# Reading a nanobody's interface with a putative amidohydrolase

The starting design is a 122-residue nanobody, modelled with its three CDR loops lying against strands and neighbouring loops of a putative amidohydrolase (omega amidase) from Bacillota.

Target sequence: MDKIKVAAVQMPTVADKMENVRAVKDYLDKLKDYKPDFVVLPEMFCCPYQTSNFPVYAEKDGGPVWTQLSEYARQYGIYLIGGSVPEKDDQGSVYNTSYIFDRQGKQTGKHRKVHLFDIDIIGGQNF

Starting nanobody: QVQLVETGGGLVQAGGSLRLSCAASGNDSIVLLRGWYRQAPGKQRELVAAILLFDEIKYADSVQGRFTISRDNAKNAVYLQMNSLTPEDTAVYFCNAFTLGRSGSFRLVQYWGQGTQVTVSS

Predicted structure:
């Protein structure tokens, strides 16, 4: 093999988080014949682009979105750069997080952008 | 910003060996691969060897079994050991890094060194 192949996915985002995650499979199926080494998903691919949505869609590390992306990387034998997803920690802070998976579905990297929000107990957003 | 500097090129007799080194420095990026490419006069730049994540290694068919890519994480360096060299290996050799960009951008970025000449005489 004389090339490193990279595919960047562009996809629309719908309101249902897991529908967005399932849509990734359709793109990966379309890429089978290209046989990419790396597949890159969009930033915030599973969450509509509204800051009020990010805490609602956020998952802890290792949650359902993480799990499905890990499984896709393993199933398709690719390095999967999972774009980014909203992630929350035990303290209520929300991050814009990119997970990177190897061809066996193991997380090889995790990269957080600045905190998106602290969760506000009084019912607003903290910036 | 990643900066790459190659060393170790030169003139060598056919059948000989050379070891190329590539030192990397610069800002934080997630490194997806480090590699070596080469370009002979009048030809397109071609992959020679790469180390991907978790030390998965790829070689061009023309160098398999003769060249070995390796790395030293403490020195942030990548090496290309070239054995059994032939005149067809004569080229400028370039070190490469393919990275995921800075926090928040998530864009793929390639970095290249300036190149080091390898000349194999018959």

Every structure and outcome here is computed, with nothing measured in a laboratory. Numbering runs sequentially along each chain, without an antibody scheme.

The binder's L32, L52, F98, L100 and L108 cover a largely hydrophobic patch formed by target V6, F38, V40, Y79 and I81. Binder F106 rests against target E43, S84, S98 and H111. Salt bridges join binder E56 to target R103, and binder K58 to target D37.

## D28->N, L53->M, S103->G and F106->Y

Is this mutant a gain, a loss or neutral for binding?

Prediction: Neutral, so the starting design stays.

In CDR2, M53 keeps the backbone hydrogen bond to target Y79 and also reaches target I100 and T108. In CDR3, Y106 leaves the phenylalanine's site for target V40 and P42. Binder positions 28 and 103 make little or no contact either way, and F54 loses target D102. Gains and losses may cancel.

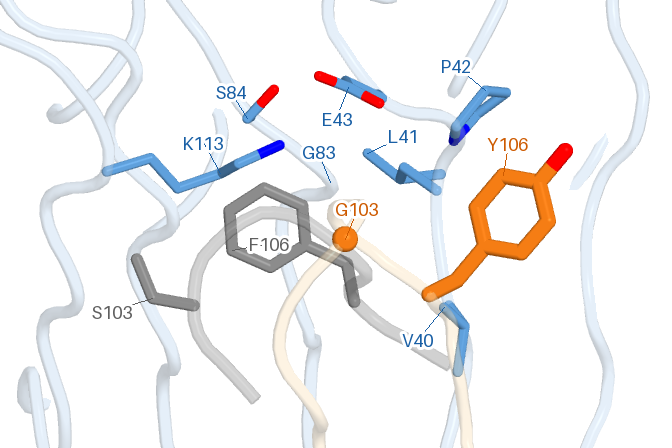
F106->Y and S103->G near target V40, P42, E43 and K113, with old side chains gray, new ones orange and target residues blue. Each close-up shows one of several predicted models, with close polar atoms joined by dashes; some don't hold up in repeat predictions, and the text doesn't count them.

## E56->W

With E56->W, would the binder hold the target more firmly?

Prediction: No, less firmly.

This CDR2 glutamate hydrogen-bonds to target Y79 and pairs with target R103. Tryptophan is bulky and cannot form that salt bridge, a likely cause, though the mutant cannot be placed reliably enough to check.

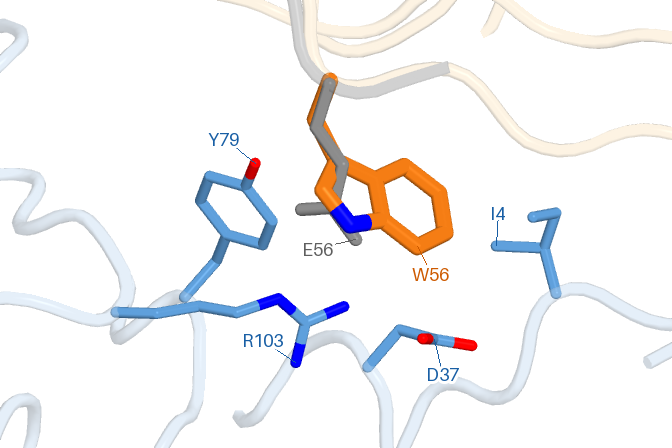
E56->W, laid onto the earlier design's pose, beside target Y79 and R103.

## L32->I, G101->E, G104->I and L108->W

Is binding preserved, improved or reduced after these substitutions?

Prediction: Reduced.

Beforehand, L32 in CDR1 sits against target F38 and I81, and L108 in CDR3 against target V40, while the glycines make little or no contact. Added bulk may crowd the patch or restrict CDR3, but the new binding arrangement is uncertain and no substitution can be singled out.

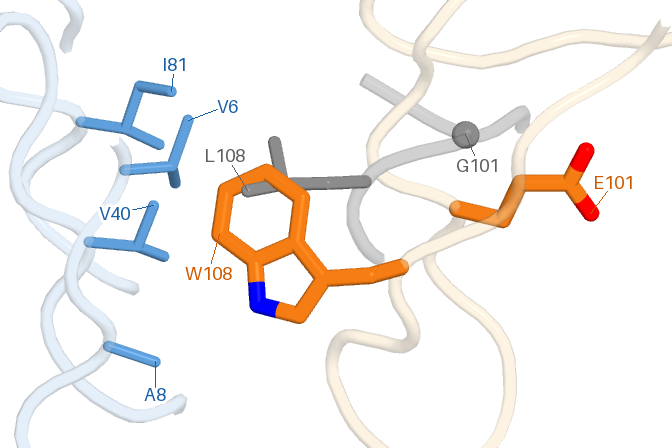
L108->W and G101->E with target V6, V40 and I81.

## L52->M, F54->W, Y59->N and F106->R

What do these substitutions do to the interaction?

Prediction: They loosen it.

Binder L52 normally meets target F38 and Y79, F54 meets target D102 and T108, and Y59 only grazes target M1. Replacing F106 with arginine also removes a well-packed ring. Disturbed packing is plausible, but without a dependable model of the mutant complex the cause stays open.

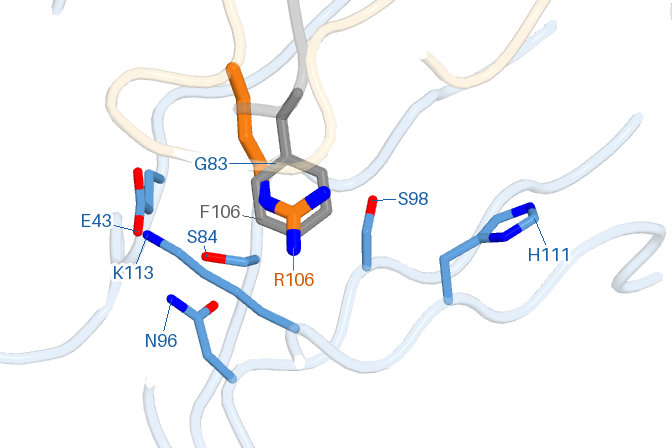
F106->R with target E43, S84, S98 and H111.

## F54->L

What does F54->L do to the strength of the complex?

Prediction: Strengthens it, making this the best design so far.

Leucine at this CDR2 position lies against target D102 and T108, just as phenylalanine does. The aromatic ring seems dispensable, although the unchanged contacts do not explain the gain.

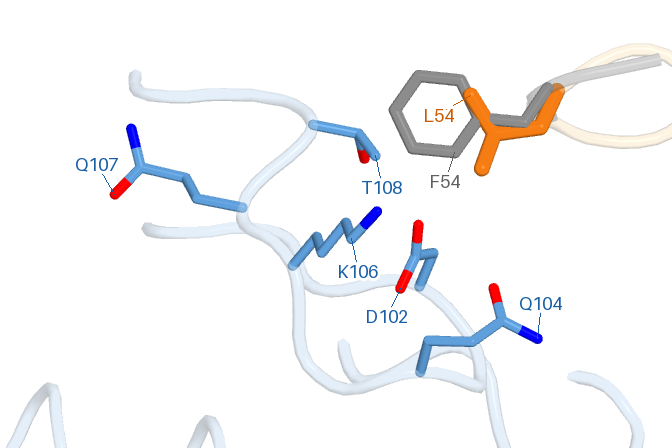
F54->L beside target D102 and T108.

## F98->L

Does adding F98->L leave affinity as it is?

Prediction: No, affinity increases, and the substitution is carried forward with L54.

Phenylalanine in CDR3 presses against target V6, whereas leucine only brushes it. Less contact is no obvious explanation for a gain; perhaps the smaller hydrophobic side chain lets its neighbours settle better.

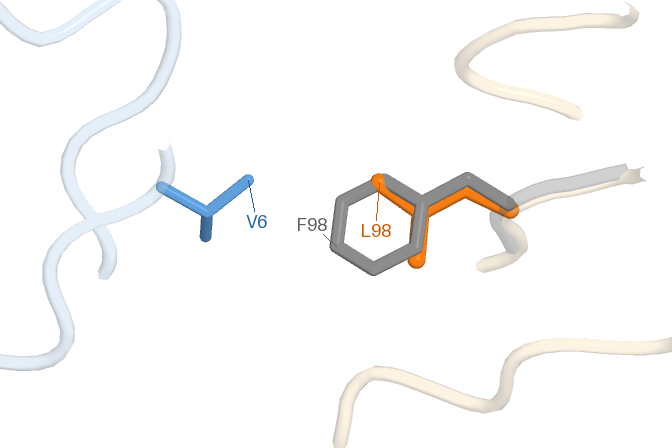
F98->L beside target V6.

## E56->A

Would you call E56->A a gain, a loss or neutral for binding?

Prediction: A large loss against the best design so far.

Alanine gives up the salt bridge to target R103 and the hydrogen bond to target Y79, which it now scarcely reaches. Binder L53 also loses its backbone hydrogen bond to that tyrosine, and L54 loses target D102. Together with the tryptophan result, this suggests that glutamate anchors CDR2.

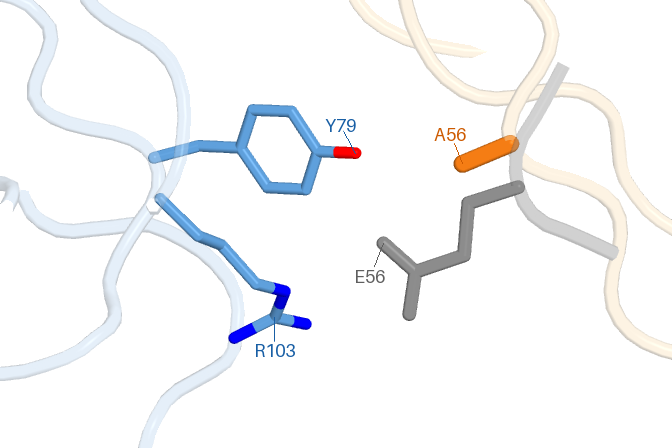
E56->A beside target Y79 and R103.

## F106->H

Would F106->H give the binder a firmer hold?

Prediction: No, a weaker one.

Histidine keeps most of the ring's packing, against target E43, S84, S98, H111 and K113, and adds hydrogen bonds to target N96 and H111. A polar group must shed water to enter an interface, and these new bonds may not repay that cost.

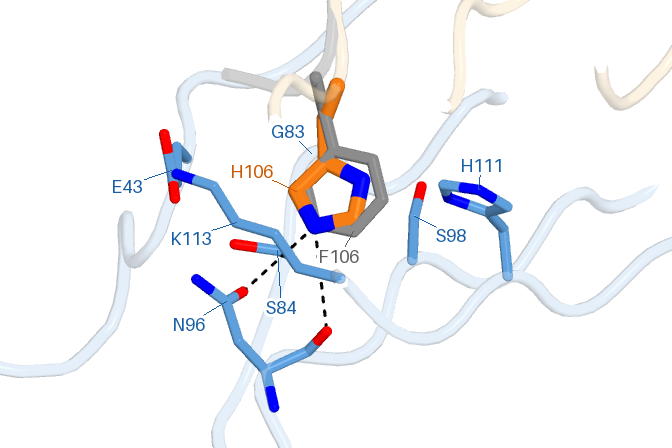
F106->H among target E43, N96, S98 and H111.

## I30->T, L53->W, G104->R and F106->L

Does binding come out preserved, improved or reduced in this mutant?

Prediction: Greatly reduced.

T30 in CDR1 loses the isoleucine's contact with target H111. W53 keeps its backbone bond to target Y79 but trades target F38 for I100. R104 loses the glycine's backbone hydrogen bond to target K113, and L106 nestles against only target E43 and G83. A looser CDR3 could account for much of this, but the substitutions' effects cannot be separated.

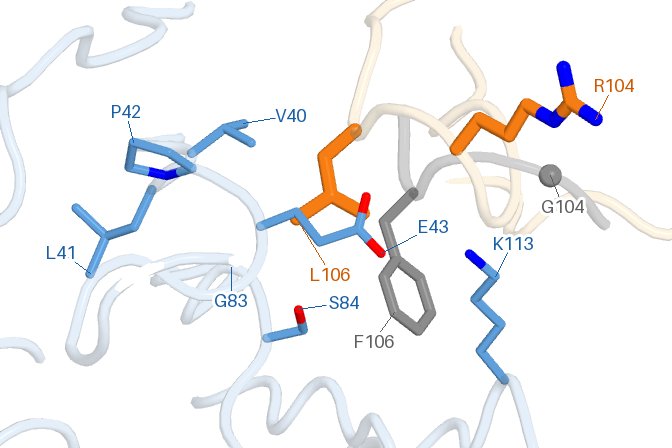
F106->L and G104->R near target E43, G83 and K113.

## L33->A, L54->A, S105->P and L108->A

How does the interaction respond to these substitutions?

Prediction: It tightens, and this becomes the best design so far.

The leucines at 33, 54 and 108 rest on target I4, D102 with T108, and V40, respectively; the alanines make only glancing contacts. Position 105 skims target E43 before and after. Elsewhere, binder L52 gains target I4, L98 settles onto target V6, and K58 hydrogen-bonds to the backbone of target K3. Binder L47 and K58 lose target I4, and F106 loses target N96.

Smaller side chains may let the binder reseat, and proline may stiffen CDR3, but the credit belongs to the group.

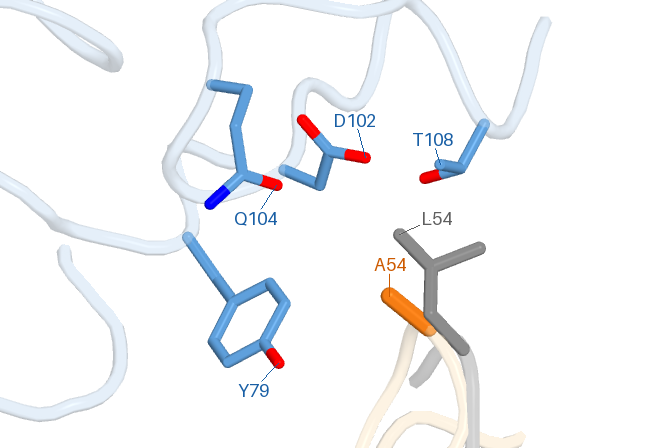
L54->A near target Y79, D102 and T108.

## L32->M, L52->I, A54->I and R102->S

What happens to the strength of the complex with this set?

Prediction: It falls sharply.

M32 adds target V6, I54 reaches target T108, and S102 meets target H111. However, I52 keeps only target F38 and Y79, losing I4 and D37. Binder L53 loses its backbone bond to target Y79, and L98 comes away from target V6 and F38. The new contacts apparently cannot make up for those lost, whichever substitution is responsible.

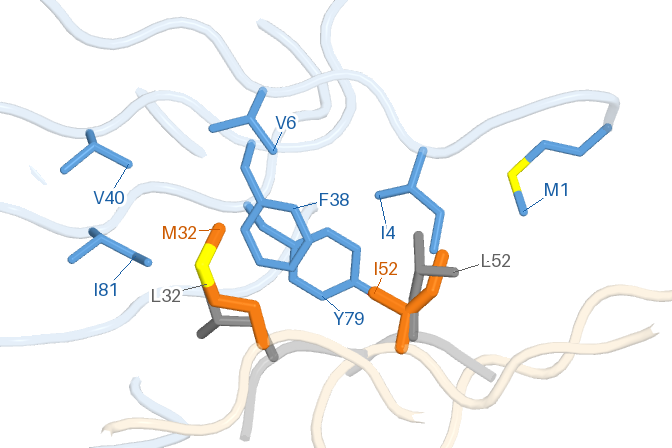
L52->I and L32->M with target I4, V6, F38, Y79 and I81.

## K58->R

Does K58->R leave affinity intact?

Prediction: Yes, about the same, and lysine stays.

Both CDR2 side chains pair with target D37, hydrogen-bond to the backbone of target K3, and lie near the like-charged target R103. Either positive residue seems to serve.

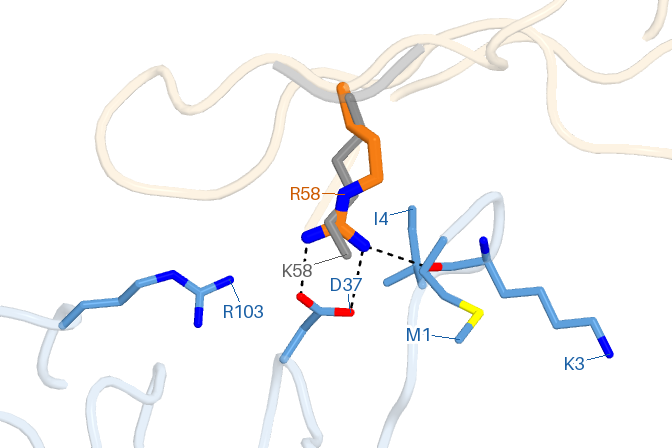
K58->R with target K3, D37 and R103.

## D55->G

Is D55->G a gain, a loss or neutral for binding?

Prediction: Neutral, and it is not carried forward.

Neither residue makes a lasting contact with the target, which probably explains the indifference. A position can belong to CDR2 without carrying the interface.

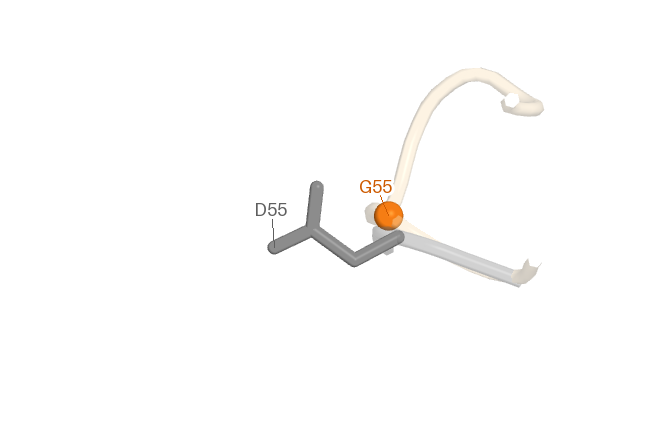
D55->G, with no target residue close enough to draw.

## I30->D, L52->P, L100->D and F106->K

Would this mutant grip the target more firmly?

Prediction: No, far less firmly.

Charges replace hydrophobic side chains that meet target H111 (binder I30), target I81 (binder L100) and the site around target S84 (binder F106). Proline removes the leucine lying over target F38 and Y79 and may distort CDR2. Burying charges is probably costly here, but no trustworthy arrangement of the complex emerges to show it.

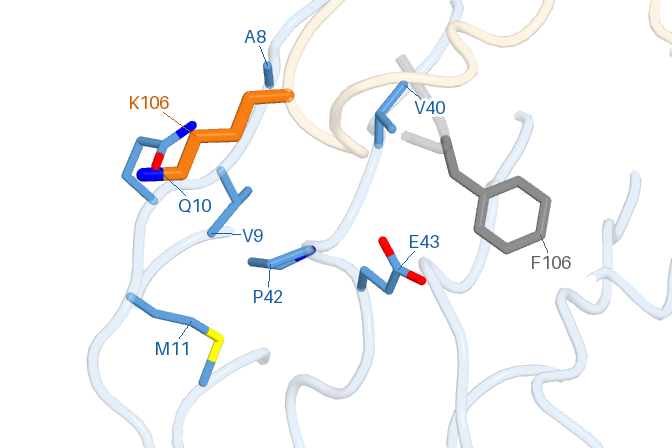
F106->K, laid onto the earlier design's pose, near target V40, P42 and E43.

## L52->E, L100->I, R102->H and F106->S

Following these substitutions, is binding preserved, improved or reduced?

Prediction: Much reduced.

E52 gains a salt bridge to target R103 but loses target I4 and sits near the negative target D37. The binder's I100 keeps target I81 and adds V40, and H102 hydrogen-bonds to target H111. S106 makes only faint contacts where the ring packs broadly. Lost packing and charge repulsion may outweigh the new bonds, though neither is tested alone.

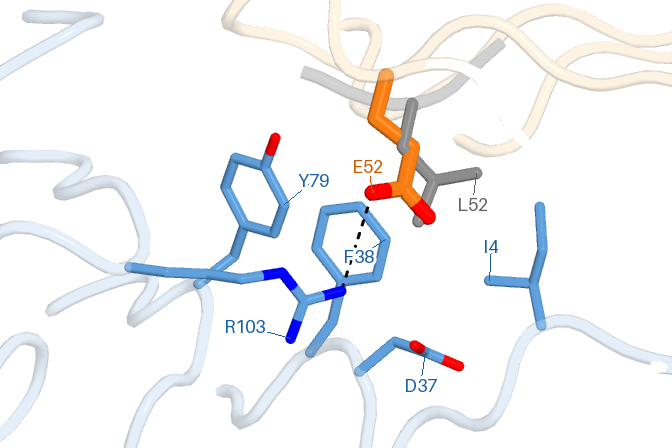
L52->E among target D37, F38, Y79 and R103.

## The final design and what this target wants

The best design overall carries L33->A, F54->A (by way of leucine), F98->L, S105->P and L108->A. It is predicted to bind far better than the start, with a confidently modelled interface.

Final nanobody: QVQLVETGGGLVQAGGSLRLSCAASGNDSIVLARGWYRQAPGKQRELVAAILLADEIKYADSVQGRFTISRDNAKNAVYLQMNSLTPEDTAVYFCNALTLGRSGPFRAVQYWGQGTQVTVSS

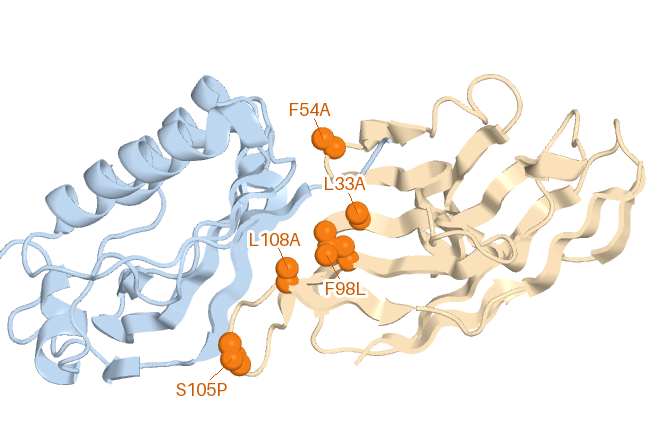
The final complex, with the target pale blue, the binder pale orange and side chains that differ from the start as orange spheres.

The predictions favor moderate-sized hydrophobic side chains over target V6, F38, Y79 and I81, supplied here by binder leucines 32, 52, 53, 98 and 100. They favor glutamate at binder 56, facing target Y79 and R103, and accept lysine or arginine at 58, facing target D37. At binder 106, phenylalanine beats histidine, while tyrosine is tolerated in one combination. Leucine beats phenylalanine at 54 and 98, and alanines at 33, 54 and 108 do well together with P105.

The predictions argue against removing the glutamate at 56 and, less certainly because the evidence comes from combined substitutions, against charging the hydrophobic face or giving up the ring at 106. Extra contacts or hydrogen bonds alone do not ensure stronger predicted binding.